Scientist: The target is a TetR family transcriptional regulator from Labilithrix luteola: MVFAFDPALSRAKHGERKQPLQARSQATVDAILEATLQVLDNVGLQKLTTTRVAERAGVSVGTLYQYFQDKASLVAALRELDRQRMLATLSAVTSAHRGRPVEEGIRAIITTTLAIKHSMRSYRLAFSEADRDALGPLVDVLLPLLPVKQAPMRAAMLLAALDGPVVYAAKHRPSLLNSTEFVDELCSIAMGYIERCKKQDRATKSASETSR

The starting design is a 69-residue minibinder: SVYLSGNNIMLLHIAIYLASYPLKKLPKKTYEKIRDEAIDKVLEIIKGYPEEDREIVKKVLEVFKELVA

The two are predicted to dock like this:
Amino acid sequence: MVFAFDPALSRAKHGERKQPLQARSQATVDAILEATLQVLDNVGLQKLTTTRVAERAGVSVGTLYQYFQDKASLVAALRELDRQRMLATLSAVTSAHRGRPVEEGIRAIITTTLAIKHSMRSYRLAFSEADRDALGPLVDVLLPLLPVKQAPMRAAMLLAALDGPVVYAAKHRPSLLNSTEFVDELCSIAMGYIERCKKQDRATKSASETSR
Amino acid sequence: SVYLSGNNIMLLHIAIYLASYPLKKLPKKTYEKIRDEAIDKVLEIIKGYPEEDREIVKKVLEVFKELVA
């Protein structure tokens, strides 16, 4: 399931009531944003123009201006689309796997995340983003709450181990982001590490009980 | 790097998922207290952040609260 951009949220800065064209708007906005991603992929950020986007989307320039006044508005809408898709999709996956084995949830999160990154790749390549510093405090608060000291180390290692290959692929091998083989390898890394940790915990518990 | 923001959201959801399992093994009143204190601490830290960043963090905190509800 792919979550759609809400153009009313993007225009809320003007303090206006809903505009007359919003009722026909969602399919048109979606087409414009997909065209923007395609134009970015073909010609890059410097050559991105509203005229090229309108041509690619199959809409008049006048129609495009009803929704997006300039190039900066298109870029802002892509940023918001990326954020909305990632958060909404991961929240849905996380909720659907509540109470299920953690391995299934992690696999679903990895699979969904890479699909979204691939669909947004031209935006993400064009813009270096440091906006995830807002997430640092949450990780720093959550990891110490684990009831065993080894759990913070294990979580940090797993997170670092998954991050490296994704960053490498994004920079050097972008077709990997859409590869089922790459997803399988990431899942194997995560699940293999988790299973080894479980085995270590069982072996330690058995040895302690035996030595009583 | 170019994909750090998407990786950070994925990594944060994995961290939340991993944290929720040990917390759920505690008595309900105990893990609810720990959960709510962590949420309050994060909300205090982000007060100076831009509104769009605070909205991201608040949505992730809603997921955390749901997982350990």

What does the site look like?

Colleague: It is mostly helical and rich in nonpolar side chains, with charged residues among them. The binder's first helix lies against target residues such as Leu90, Ile109 and Leu135. Its second meets the target's Pro137, Val141 and Leu145, and its third runs from the target's Arg79 to Arg98. All structures and binding effects here are computed, not measured.

Scientist: With that design as the baseline, what does p.Leu11Asp do in the first helix?

Colleague: Predicted binding is weaker. The binder's Leu11 rests against the target's Leu159, whereas the aspartate variant cannot be placed reliably on the target. A short, charged side chain probably pays to shed water beside a leucine and gets little in return.

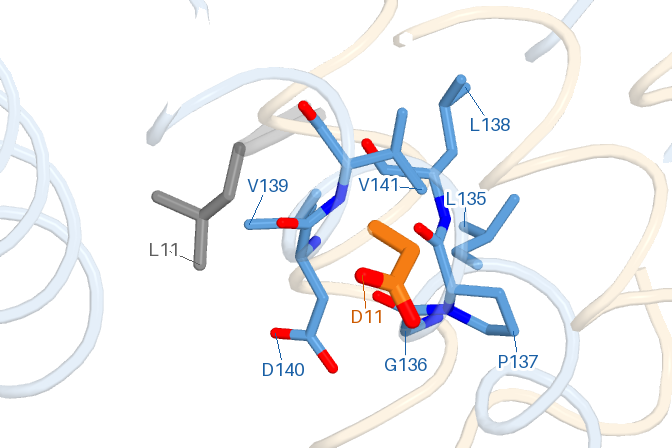
The p.Leu11Asp variant is laid onto the earlier pose near target Leu135, Leu138 and Val139, with the old side chain gray, the new one orange and target residues blue. Only one of the repeated predictions is pictured each time, with dashes for its possible hydrogen bonds; the text counts only contacts that most of the models share.

Scientist: And the longer acid, p.Leu11Glu?

Colleague: Computed binding goes down again, with no dependable pose to inspect. An extra methylene does not make up for leucine's contact with target Leu159, which suggests that reach alone is not the problem. Leu11 stays.

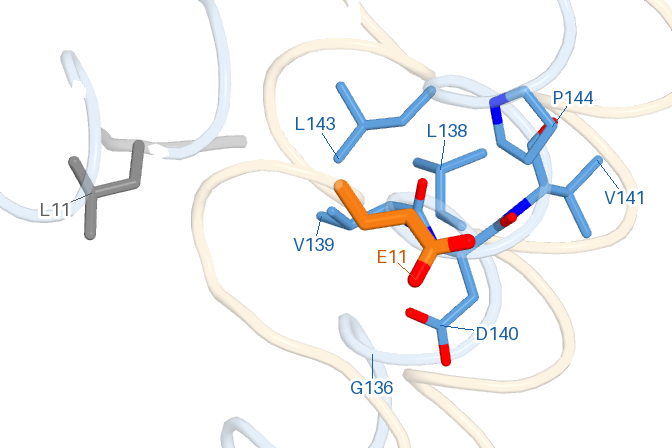
The p.Leu11Glu variant is overlaid on the earlier pose, with target Leu138, Val139 and Leu143.

Scientist: What about p.Leu61Arg in the third helix?

Colleague: It is predicted to destabilize the complex, so the baseline stands. The binder's Leu61 touches target Leu138, and with arginine the binding arrangement becomes uncertain. The likely cost is a charge placed where two nonpolar side chains meet.

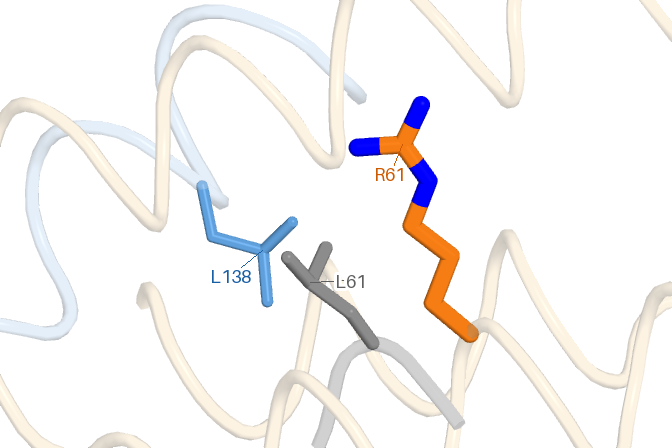
The p.Leu61Arg variant is superposed on the earlier pose beside target Leu138.

Scientist: How does p.Tyr49Trp fare, in the loop between the second and third helices?

Colleague: Predicted binding is much stronger, and this becomes the baseline. Tyrosine contacts target Ala134; tryptophan keeps that contact and also reaches Leu138. The binder shifts, bringing its Val2 against target Arg79 and Arg83 and its Tyr3 against Ala134, while its Leu12 leaves target Val139. The larger ring plausibly covers more nonpolar surface, though the shift may contribute too.

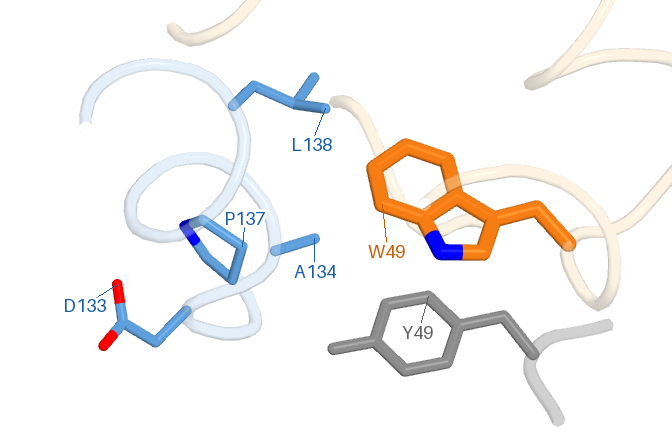
The mutation p.Tyr49Trp is shown with target Asp133, Ala134, Pro137 and Leu138.

Scientist: With Trp49 in place, what comes of p.Glu66Phe in the third helix?

Colleague: Predicted binding is essentially unchanged. Glutamate's hydrogen bond to target Ser95 gives way to ring packing against Ser95 and Arg98, and the binder's backbone still bonds to that arginine. The exchange seems about even, and Glu66 is retained.

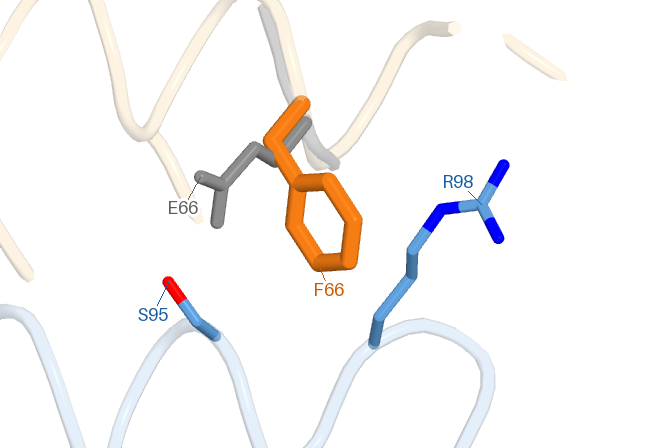
The mutation p.Glu66Phe appears beside target Ser95 and Arg98.

Scientist: Back in the first helix, what does p.Leu11Ile give?

Colleague: Computed binding goes down. In this baseline, Leu11 touches target Leu135, Leu158 and Leu159, but isoleucine makes no lasting contact. The pose moves, and the binder's Val2 and Tyr3 lose the contacts they gained with Trp49. Isoleucine branches closer to the backbone, so, taken with the two acids, this suggests the position needs leucine's shape as well as its nonpolar character.

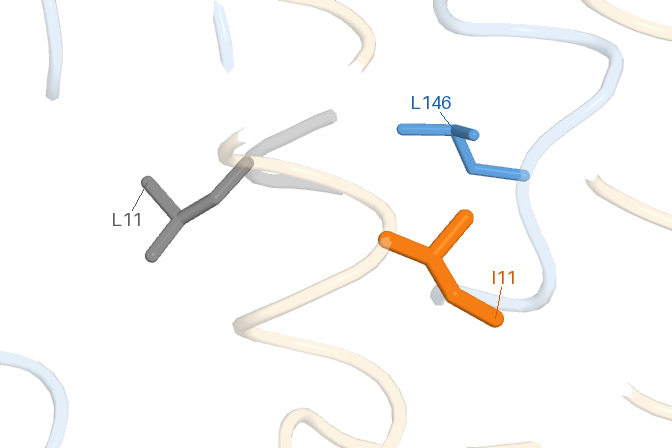
For p.Leu11Ile, the old binder is laid onto the new pose near target Leu146.

Scientist: And p.Lys59Asp, on the third helix?

Colleague: Predicted binding is greatly reduced. Both side chains touch target Leu87, so that contact does not explain it. Elsewhere, the binder's Asn7 and Leu11 lose target Leu159 and Leu158, respectively, and its His13 loses a hydrogen bond to the target's Ser91 backbone. Charge reversal or aspartate's poorer fit to helices could be responsible.

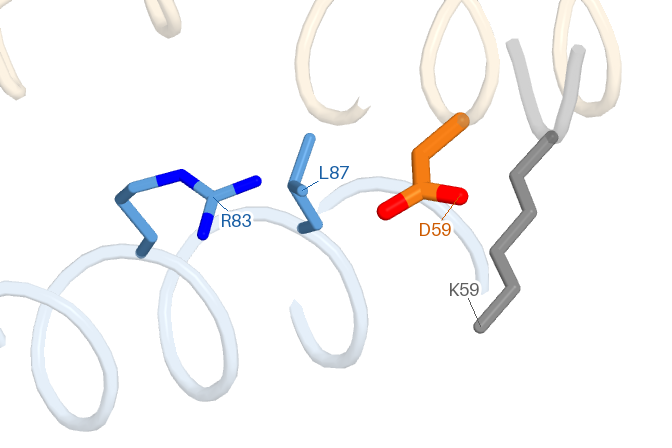
The mutation p.Lys59Asp is drawn with target Arg83 and Leu87.

Scientist: What happens when p.Ala15Tyr adds a ring to the first helix?

Colleague: Computed binding holds about level, so Ala15 stays. Alanine only grazes target Leu142, while tyrosine lies against Val139, Leu146 and Ala155 and hydrogen-bonds to the Ala151 backbone. Meanwhile, the binder's Val2 loses target Arg79 and Arg83, and its Tyr3 moves to them from Ala134. That rearrangement may offset the added packing.

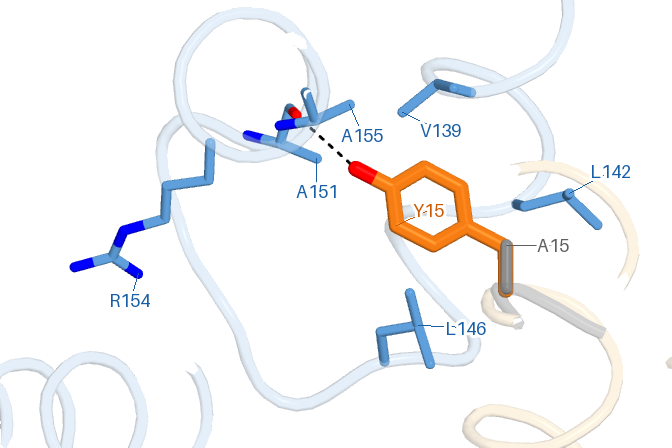
The mutation p.Ala15Tyr is shown among target Val139, Leu142, Leu146, Ala151 and Ala155.

Scientist: A turn further along, what is the effect of p.Ala19Gly?

Colleague: The mutation is predicted to destabilize the complex. Alanine has no persistent target contact in this baseline, and glycine merely brushes target Leu143 and Leu145. The binder's Leu4 loses its backbone hydrogen bond to target Arg83, and its Leu11 loses Leu158. Glycine's flexibility may loosen the helix.

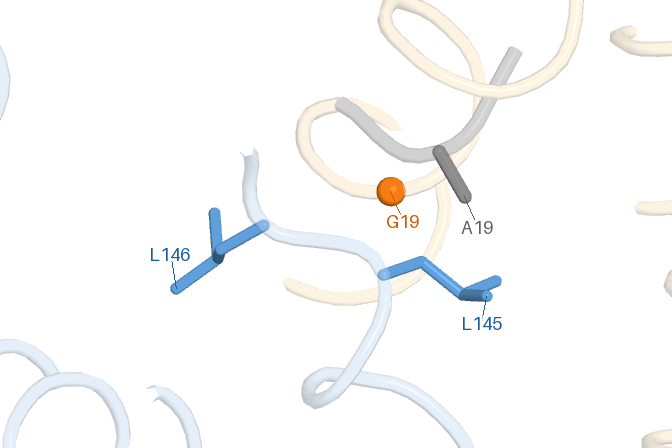
The mutation p.Ala19Gly appears with target Leu145 and Leu146.

Scientist: How about p.Tyr17Ser in the same helix?

Colleague: Predicted binding is far weaker. The binder's Tyr17 nestles against target Thr94, His97, Val102 and Gly105 and hydrogen-bonds to the backbone of His97 and Arg100. With serine, no trustworthy pose emerges. It keeps a hydroxyl, but is presumably too short to fill that space or reach those backbone groups.

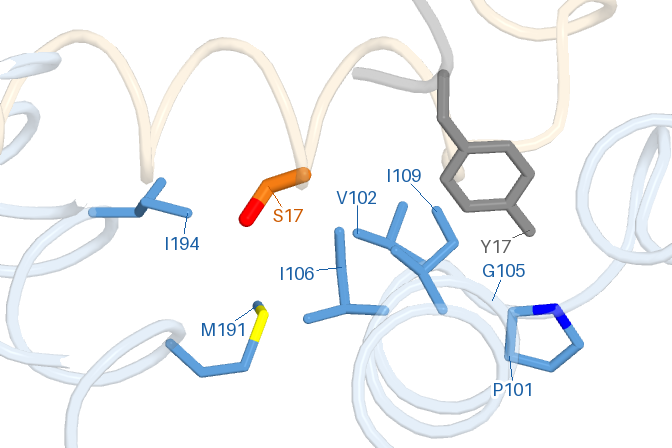
The p.Tyr17Ser variant is laid onto the earlier pose near target Val102, Gly105 and Ile109.

Scientist: And p.Tyr21Gln, one turn beyond it?

Colleague: Predicted binding is improved, and Gln21 joins Trp49 in the baseline. Glutamine keeps the contact with target Val102 but gives up tyrosine's hydrogen bond to the Arg100 backbone. Elsewhere, the binder's Ser1 gains packing and its Val2 gains backbone hydrogen bonds with target Asp131, while its Ser5, Asn7 and Leu11 lose contacts. The local change does not explain the gain; the rearranged N-terminus might.

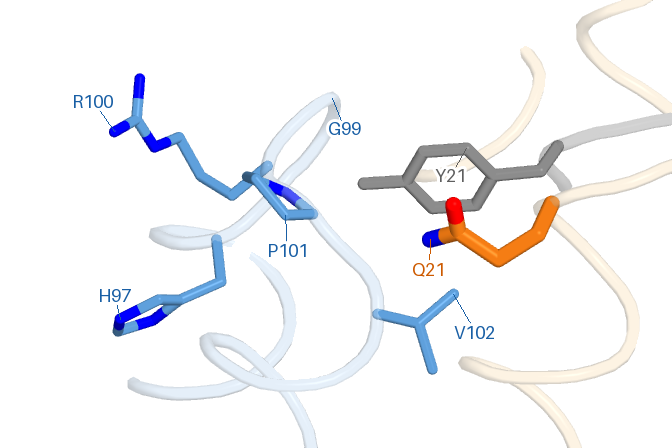
The mutation p.Tyr21Gln is drawn with target His97, Arg100, Pro101 and Val102.

Scientist: From there, what does p.Gly6Ser do at the start of the first helix?

Colleague: It leaves predicted binding about the same and is not kept. Glycine skims target Asp82, Met86 and Glu129; serine packs against Met86 and hydrogen-bonds to Asp82 and Arg124. However, the bond between the backbones of binder Val2 and target Asp131 disappears, perhaps cancelling the benefit.

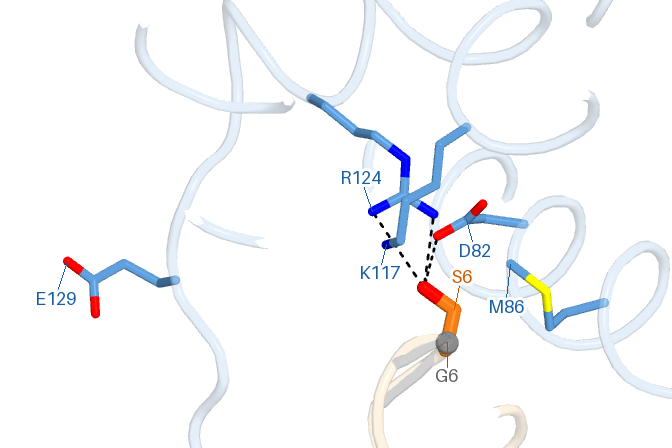
The mutation p.Gly6Ser is shown with target Asp82, Met86, Arg124 and Glu129.

Scientist: What follows from p.Val2Lys in the N-terminal loop?

Colleague: Computed binding goes down. Valine lies against target Arg79 and Arg83, with its backbone bonded to Asp131 and Arg132. Lysine only packs against Asp131, and the binder's Ser1 and Tyr3 lose their hold on target Asp131 and Arg132, despite new contacts elsewhere. A positive charge near those arginines may unsettle the loop.

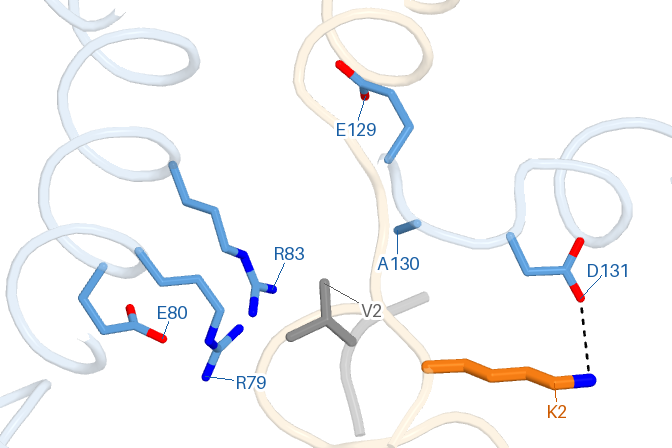
The mutation p.Val2Lys appears with target Arg79, Glu80, Arg83 and Asp131.

Scientist: In the second helix, how does the step p.Ala38Lys turn out?

Colleague: There is no clear change in predicted binding. Alanine has only glancing contact with target Val141, as lysine does with Pro144 and Leu145. The position seems peripheral, and Ala38 remains.

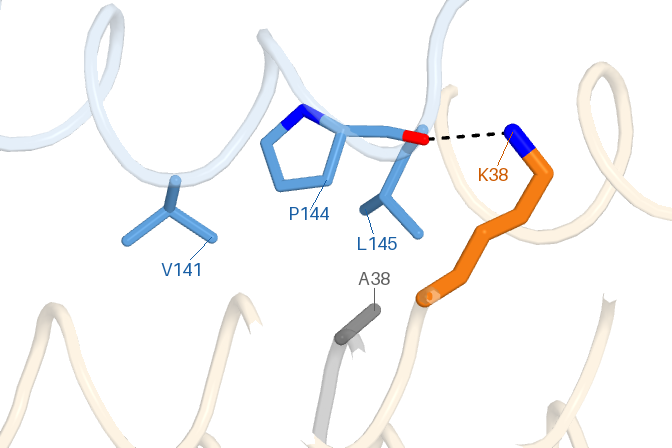
The mutation p.Ala38Lys is drawn beside target Val141, Pro144 and Leu145.

Scientist: And p.Lys41Val on that helix?

Colleague: Computed binding stays roughly where it is, as does the baseline. Either residue contacts target Val141, so valine can apparently stand in for the hydrocarbon part of lysine. Contacts at the binder's N-terminus reshuffle without a net benefit.

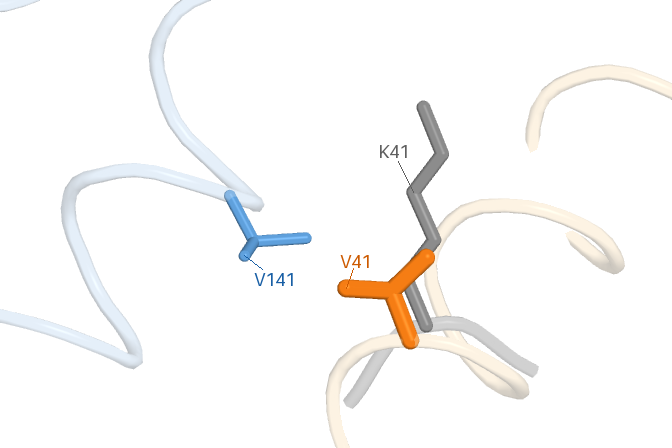
The mutation p.Lys41Val is shown next to target Val141.

Scientist: What about p.Ile34Met, also in the second helix?

Colleague: Predicted binding is effectively unchanged, so Ile34 stays. Both nonpolar side chains rest on target Leu145 and seem to serve equally well. Among other changes, the binder's Leu18 picks up target Leu146 while its Ile16 loses Leu142.

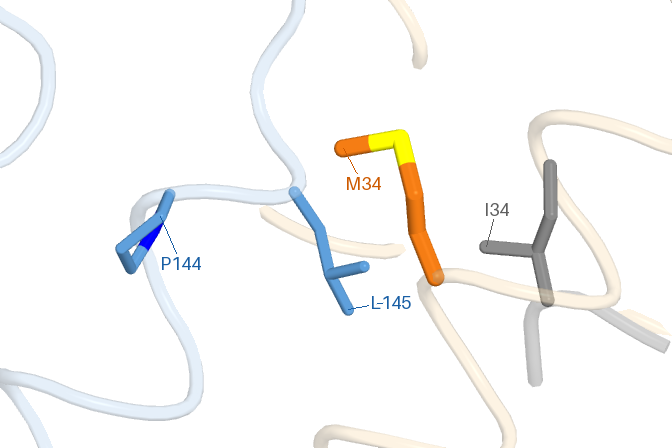
The mutation p.Ile34Met appears with target Pro144 and Leu145.

Scientist: Which design comes out best overall?

Colleague: The one carrying p.Tyr49Trp and p.Tyr21Gln, whose predicted binding is much stronger than the starting design's, with a confidently modelled interface: SVYLSGNNIMLLHIAIYLASQPLKKLPKKTYEKIRDEAIDKVLEIIKGWPEEDREIVKKVLEVFKELVA

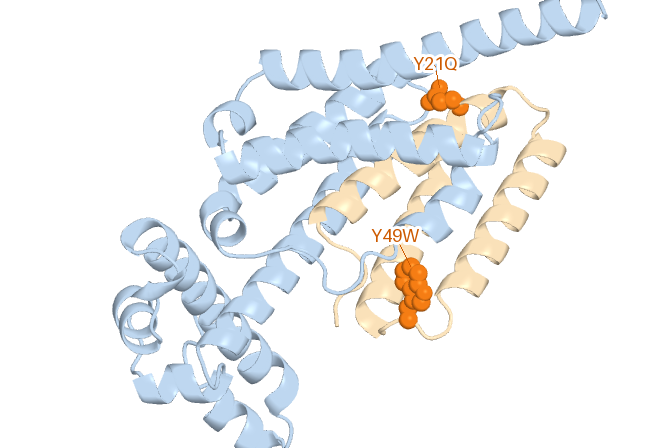
The whole final complex shows the target in pale blue and the binder in pale orange, with side chains that differ from the start as orange spheres.

Scientist: So what does this target want from a binder?

Colleague: The predictions favor well-fitted nonpolar and aromatic side chains: leucine at binder position 11 against target Leu135 and Leu159, tyrosine at 17 to pack near target Val102 and bond to the nearby backbone, and tryptophan at 49 across target Ala134 and Leu138. They prefer glutamine to tyrosine at 21, and support keeping the binder's Val2, Ala19, Lys59 and Leu61, though each is compared with just one alternative. The modelled interface also has polar links from binder Asn7 to target Lys117 and Asp163, and from binder Asp53 to target Arg83, which no step tests.

They disfavor acids or isoleucine at 11, serine at 17, glycine at 19, lysine at 2, aspartate at 59 and arginine at 61. Binder positions 6, 15, 34, 38, 41 and 66 tolerate the mutations tried without a predicted gain, even where contacts are added, so a new contact is best judged alongside what moves elsewhere in the interface.